Engineer: The target is a DUF6036 domain-containing protein from Halobacteroidaceae, possibly just one domain of it, and we start from a 90-residue minibinder.

Target: MFGINDRCAGIIMLHPDYENRLEKINIDYNFKFLNVFVLGDYDLIITKIGRGTPKDFEDITQSGVLNSIDKIKLDKLMQEAISFQVGQERIQGYWQTFKDRYF

Starting binder: MSEARRRQRRRLAEEVRKIDEKLDELEKRGKIDREALRAIAREFARAADENGFGPIVILDLPDGDELRFEIPGSIEENLRIFERFLRRRQ

Where does it sit?

Analyst: Along a target strand running from Asn35 to Val38, and against nearby loops and helices. All structures and binding changes here come from computer predictions, with nothing measured at the bench.

Engineer: The first step mutates the binder with G52H/I75G. Loop residue Gly52 grazes target Lys55 and Asp59, among others, while Ile75 in helix 3 has no lasting contact. What happens?

Analyst: Predicted binding is essentially unchanged, so the start remains the running best. His52 hydrogen-bonds to target Asp59 and meets Glu58 and Gln62, but the binder shifts and loses contacts along strand 1, perhaps cancelling the gain.

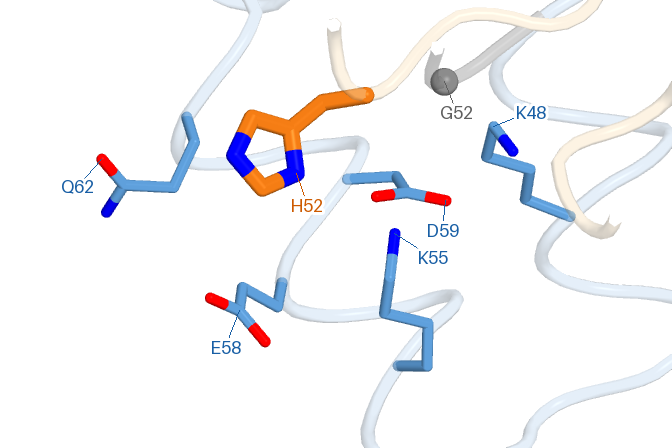
G52H near target Glu58, Asp59 and Gln62, with the old side chain gray, the new one orange and target residues blue. Throughout, dashed lines are the polar contacts of just the one model drawn; some don't hold up in repeat predictions, and the text doesn't count them.

Engineer: What about G54A? Gly54, in strand 1, only brushes target Leu44, Thr47 and Lys48.

Analyst: It performs about the same in silico and is set aside. Ala54 rests on target Leu39 and forms a backbone hydrogen bond with it. The binder moves, gaining strand pairing but losing some helix 1 contacts, apparently an even trade.

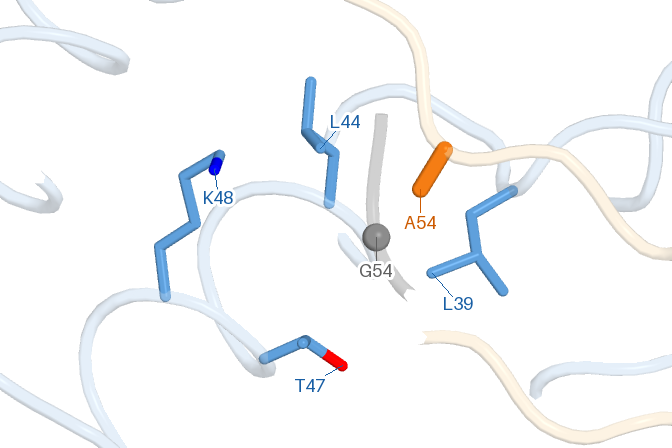
G54A with target Leu39, Leu44, Thr47 and Lys48.

Engineer: And D24E? Asp24 in helix 1 forms a salt bridge with target Lys32.

Analyst: No real change is predicted, so Asp24 stays. Glutamate keeps the bridge and also reaches target Phe33, suggesting that either acid fits.

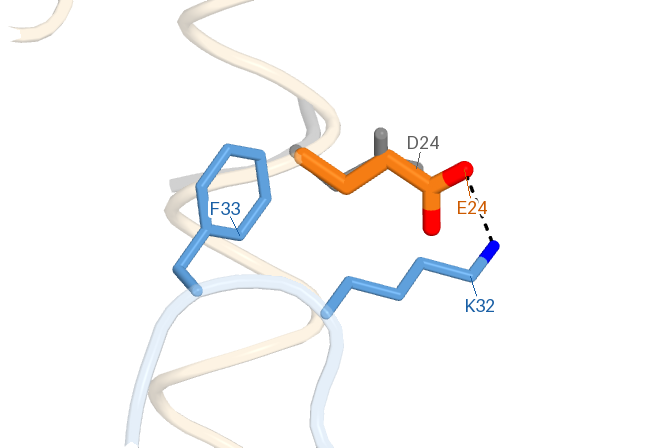
D24E beside target Lys32 and Phe33.

Engineer: Next is R5A/L61F. Arg5 in helix 1 pairs with target Asp41, touches Val65 and makes a backbone bond to Ser63. Leu61 in strand 1 skims target Phe33.

Analyst: The pair is predicted to diminish binding and is dropped. Phe61 lies against target Phe33 and Leu34, but Ala5 keeps only the backbone bond. The missing salt bridge may be the cost, though the two mutations aren't separated.

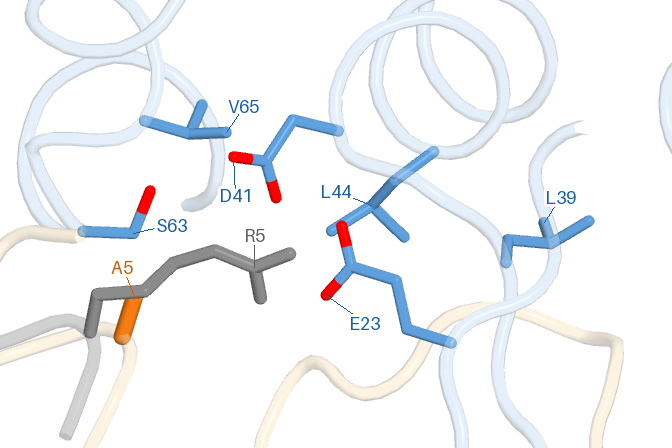
R5A with target Asp41, Ser63 and Val65.

Engineer: How does E50K/F53M do? Glu50 in helix 2 hardly reaches target Lys55. Loop residue Phe53 leans on target Val38, and its backbone bonds to Lys48.

Analyst: This is expected to be a weaker binder, so neither is kept. Lys50 finds no stable partner, and in a shifted pose Met53 retains target Val38 but not Lys48. Placing a positive charge near target lysines could hurt, as could removing the ring.

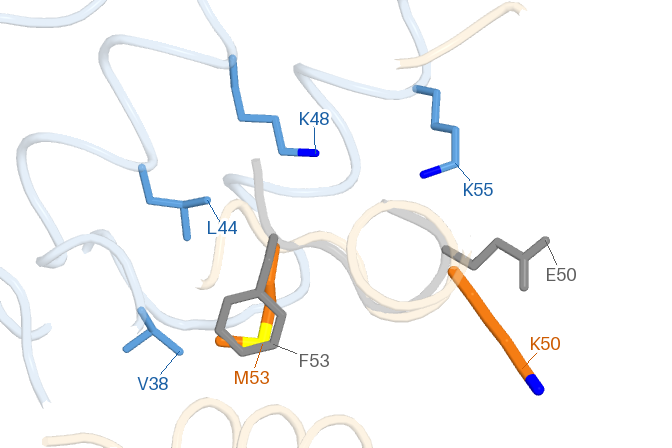
E50K/F53M with target Val38, Lys48 and Lys55.

Engineer: Now G52N/F85E. Gly52 has just those glancing contacts, and Phe85 in helix 3 sits against target Phe33.

Analyst: It ties in silico, leaving the running best in place. The binder shifts, Asn52 touches target Ser63, and Glu85 makes no lasting contact. The aromatic contact seems dispensable here, unless other changes compensate.

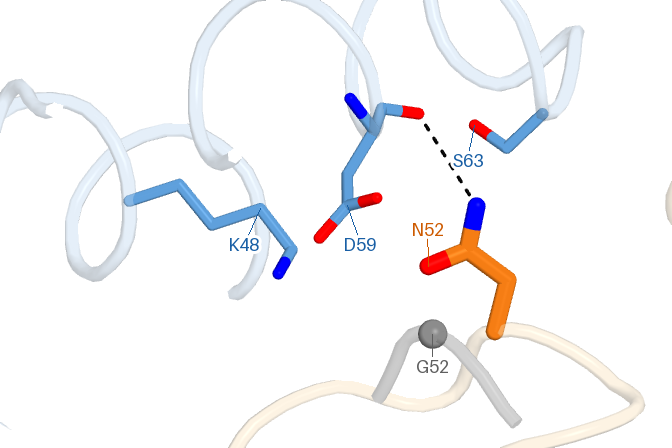
G52N near target Lys48, Asp59 and Ser63.

Engineer: What of A4E/P55L? Ala4 in helix 1 grazes target Gln62 and Ser63, and Pro55 in strand 1 touches target Ile12.

Analyst: That is predicted to boost binding greatly and becomes the running best. Glu4 still only grazes the target, while Leu55 covers target Val36 and Val38. The binder repositions, and its Gly54 and Ile56 form backbone bonds with target Leu39 and Phe37. Leucine suits a strand better than proline and offers more hydrophobic surface, so it is the likelier cause, although it isn't tested alone.

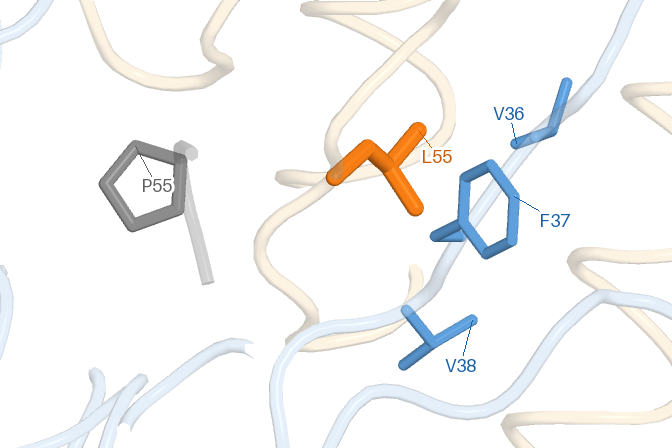
P55L by target Val36, Phe37 and Val38, with the old binder laid onto the new pose.

Engineer: From there, D20E/R88K? Asp20 in helix 1 now contacts target Phe31 and Leu34, and Arg88 in helix 3 brushes target Phe2.

Analyst: Predicted binding holds level, and neither is adopted. Glu20 only skims target Leu34, and Lys88 has no regular partner. Both keep their charge, and the lost contacts seem to matter little in this pose.

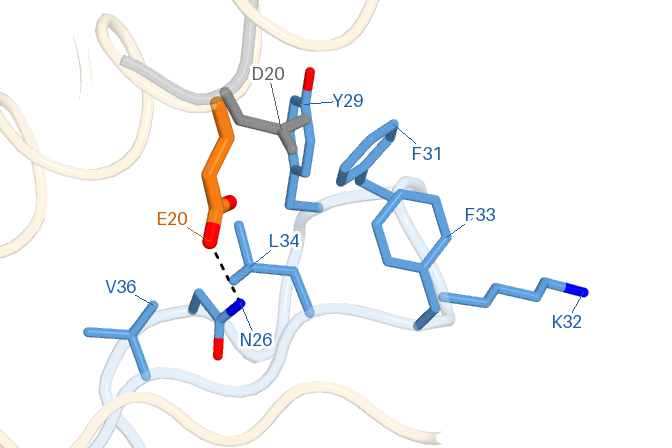
D20E with target Phe31, Lys32, Phe33 and Leu34.

Engineer: Then G54L/I56M. Gly54 and Ile56 make those backbone bonds to target Leu39 and Phe37, and Ile56 also leans on Leu39.

Analyst: It underperforms badly in silico and is discarded. Both bonds survive, with Leu54 touching target Leu39 and Leu44, and Met56 touching Leu22 and Phe37. But the binder moves, its Leu55 leaves target Val38, and its Asp49 loses a salt bridge to target Lys55. The new side chains may crowd the paired strands.

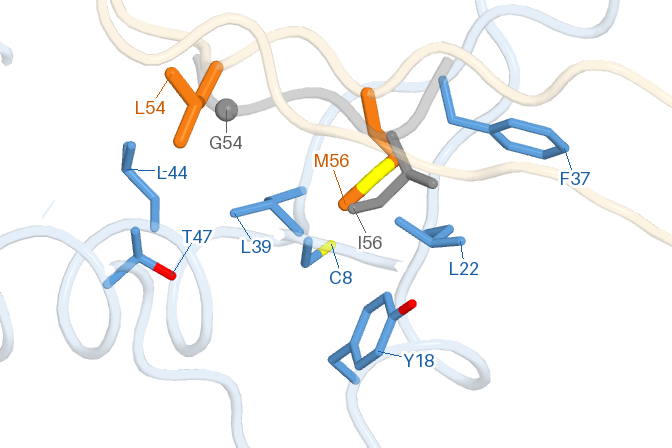
G54L/I56M with target Leu22, Phe37, Leu39 and Leu44.

Engineer: What does E27D do? Glu27 in helix 1 forms a salt bridge with target Lys32 and touches Phe33.

Analyst: A weaker binder is expected, so Glu27 stays. Asp27 keeps the ring contact but loses the bridge, probably because it is one carbon shorter.

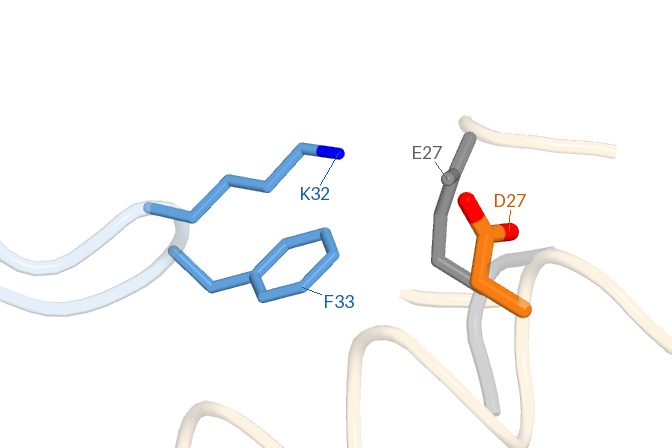
E27D beside target Lys32 and Phe33.

Engineer: And L23Y/F53W? Leu23 in helix 1 nestles against target Phe33 and Leu34, and Phe53 against target Val38.

Analyst: Together they are predicted to diminish binding sharply, and both are dropped. Tyr23 keeps only target Phe33. Trp53 still meets target Val38, but binder Leu55 no longer does. Either larger ring could be too bulky for its space.

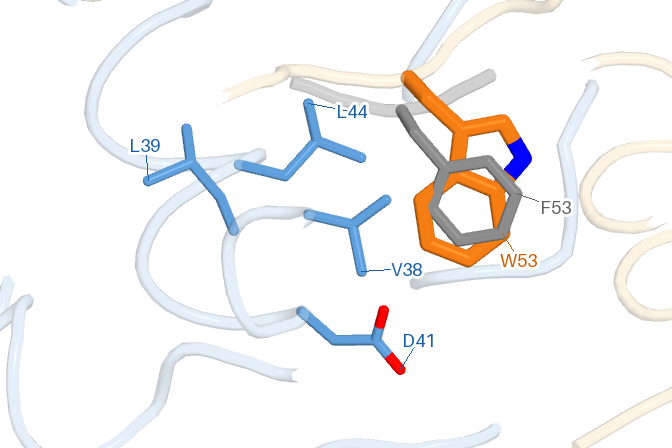
F53W with target Val38, Leu39, Asp41 and Leu44.

Engineer: Take R5M/R68K. Arg5 still engages target Asp41 and Val65, while Arg68 in strand 2 hydrogen-bonds to target Tyr18.

Analyst: Expect a much weaker binder, which isn't carried forward. The pose changes, with Met5 on target Ser63 and Val65, and Lys68 pairing with target Glu19. Both Arg5 replacements lose the bridge to target Asp41, which suggests it matters, though each comes with a second mutation.

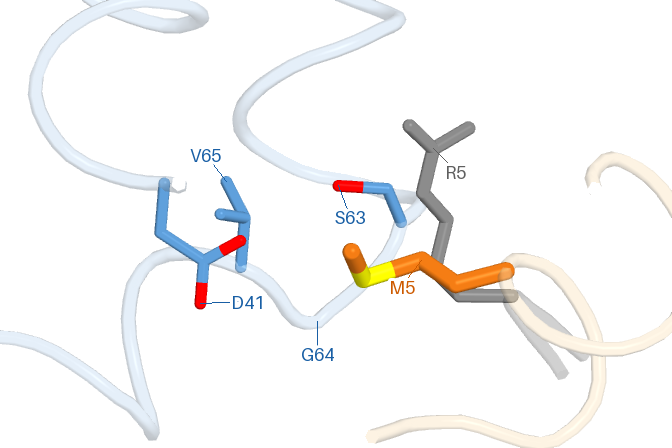
R5M near target Asp41, Ser63 and Val65, with the old binder laid onto the new pose.

Engineer: How about G52Y? Gly52 now makes faint contact with target Leu44 and Ser63.

Analyst: It outperforms the running best in silico and takes its place. Tyr52 lies across target Asp59, Gln62 and Ser63. Its broad ring probably covers helix surface that glycine leaves open. Histidine and asparagine showed no gain here, but they came with other mutations and in an earlier design.

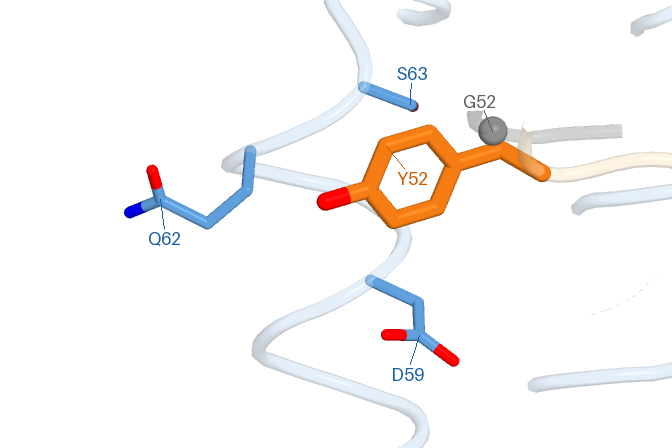
G52Y against target Asp59, Gln62 and Ser63.

Engineer: On that design, D20E alone? Asp20 touches target Tyr29 and Phe31.

Analyst: Predicted binding barely moves, and Asp20 remains. Glu20 contacts target Phe31 and Phe33 and hydrogen-bonds to the backbone from Lys32 to Leu34, without a net gain. This loop seems to accept either acid.

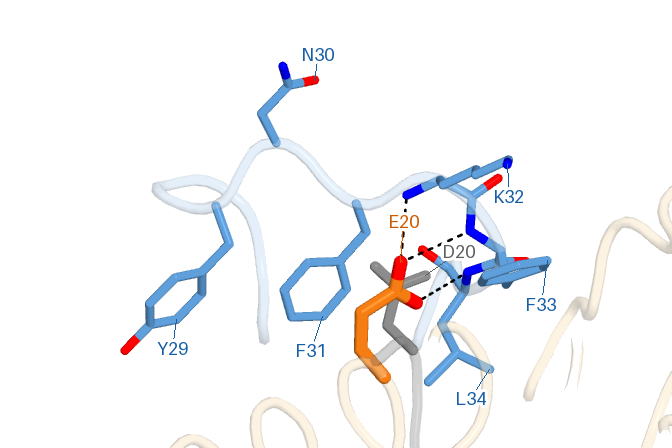
D20E with target Tyr29, Phe31, Lys32, Phe33 and Leu34.

Engineer: What about D20Q/L55G? Asp20 has those same contacts, and Leu55 covers target Val36 and Val38.

Analyst: This is predicted to diminish binding severely and is rejected. In a displaced pose, Gln20 hydrogen-bonds to target Asn26 and the Leu34 backbone, while Gly55 merely grazes target Leu39. Glycine uncovers the valines and may loosen the strand, though losing the charge at binder position 20 could contribute.

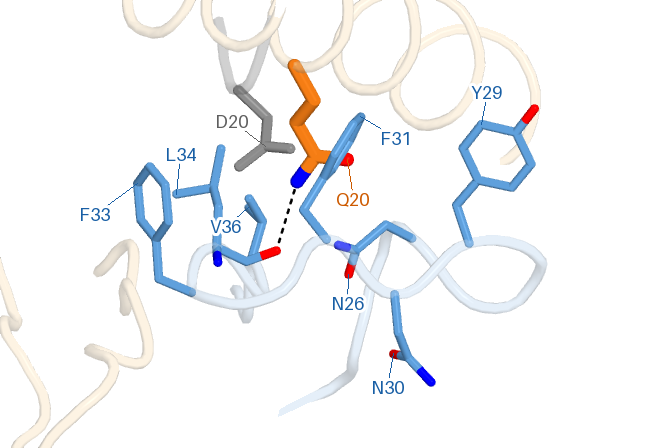
D20Q with target Asn26, Phe31 and Leu34.

Engineer: Next, I56P/I58L. Ile56 makes its backbone bond with target Phe37. Ile58, also in strand 1, bonds through its backbone to target Asn35 and rests on Phe37.

Analyst: It heavily underperforms in silico, so both isoleucines stay. The binder shifts, Pro56 touches target Val38, and Leu58 keeps target Phe37, but both positions lose their hydrogen bonds. Proline has no backbone NH to donate, so it plausibly breaks the pairing.

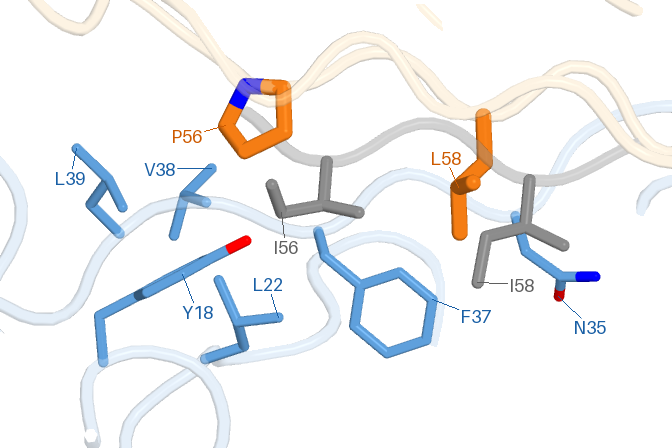
I56P/I58L with target Asn35, Phe37 and Val38.

Engineer: And L23M/I56L? Leu23 now touches target Leu34, and Ile56 pairs with target Phe37.

Analyst: The prediction is about even, and the running best stands. Met23 moves to target Phe31, while Leu56 keeps the backbone bond and reaches target Leu22. Similarly sized hydrophobic replacements appear tolerable when the pairing survives.

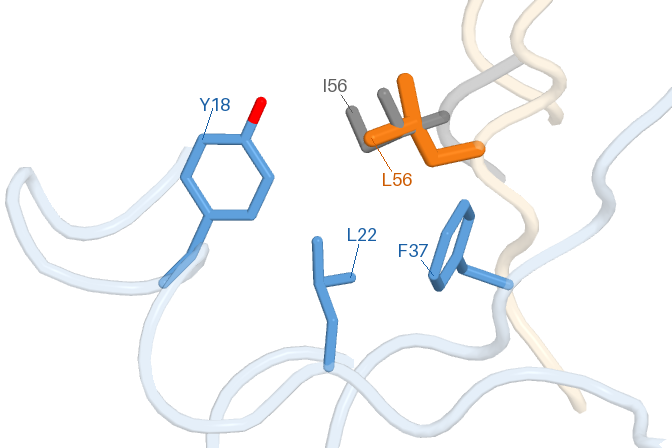
I56L with target Tyr18, Leu22 and Phe37.

Engineer: What happens with E14L/G54A? Glu14 in helix 1 has no lasting target contact, and Gly54 bonds to the backbone of target Leu39.

Analyst: It is expected to be a stronger binder and becomes the running best. Ala54 keeps the bond and adds side-chain contact with target Leu39. Leu14 stays off the target, though binder Arg17 and Glu21 gain contacts with target Ile27 and Tyr29. G54A alone was neutral in the starting design, so the gain could reflect the new pose, an indirect effect of Leu14, or both.

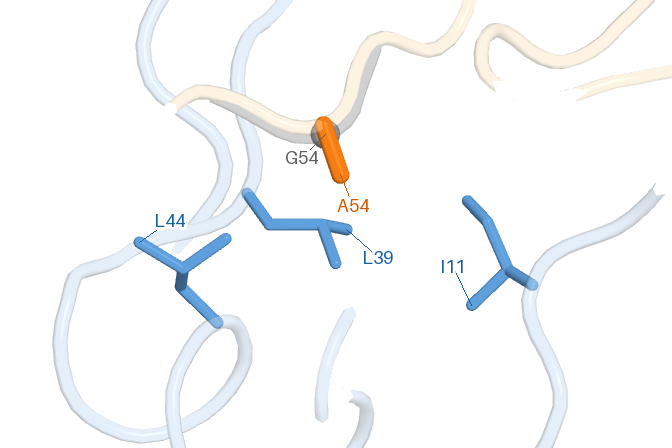
G54A with target Ile11, Leu39 and Leu44.

Engineer: And E4R? Glu4 skims target Gln62, Ser63 and Gly64.

Analyst: It is level in silico, so Glu4 stays. Arg4 hydrogen-bonds to the backbone of target Gln62 and touches Gly64. That a charge reversal does so little suggests a peripheral position.

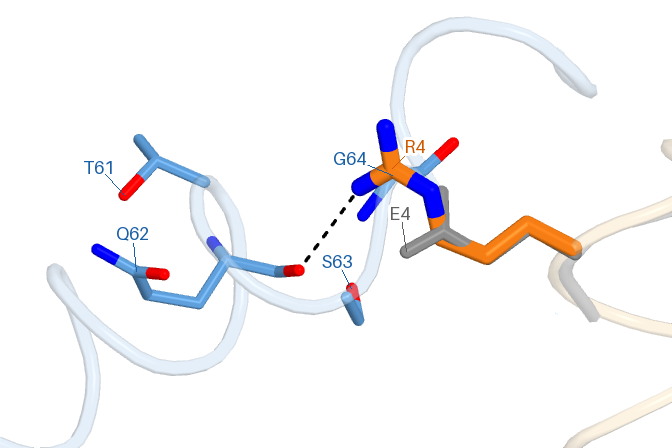
E4R near target Gln62, Ser63 and Gly64.

Engineer: Which design comes out best overall?

Analyst: The one carrying A4E/E14L/G52Y/G54A/P55L. It is expected to be a much stronger binder than the start, and its interface is confidently predicted.

Its sequence: MSEERRRQRRRLALEVRKIDEKLDELEKRGKIDREALRAIAREFARAADENYFALIVILDLPDGDELRFEIPGSIEENLRIFERFLRRRQ

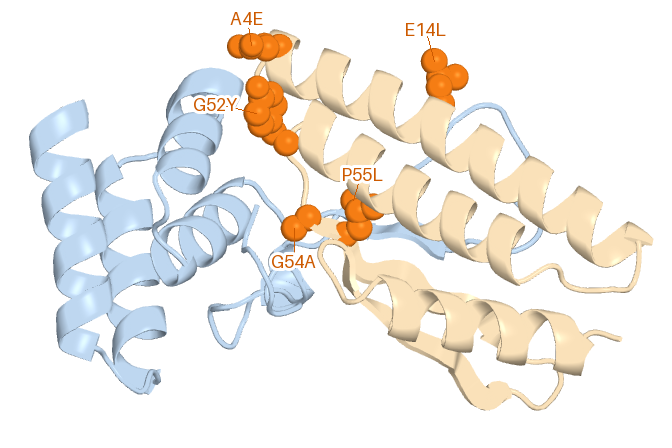
The final complex, with the target pale blue, the binder pale orange and side chains that differ from the start as orange spheres.

Engineer: So what does this target want from a binder?

Analyst: The predictions favor a strand that pairs with the target's, through binder positions 54, 56 and 58 opposite target Leu39, Phe37 and Asn35. On the binder, they favor a small residue at 54, isoleucine or leucine at 56, leucine at 55 over the target's valines, and phenylalanine at 53. Tyrosine at 52 covers the neighboring target helix.

In binder helix 1, they favor arginine at 5 for target Asp41, a medium hydrophobic residue at 23 near target Phe33 and Leu34, either acid at 20 and 24, and glutamate over aspartate at 27, although its salt bridge is absent from the final model.

They disfavor proline or glycine at 55, proline at 56, larger rings at 23 and 53, a bulky residue at 54, and losing Arg5. Those warnings rest on paired mutations, so the blame on any single position remains an inference.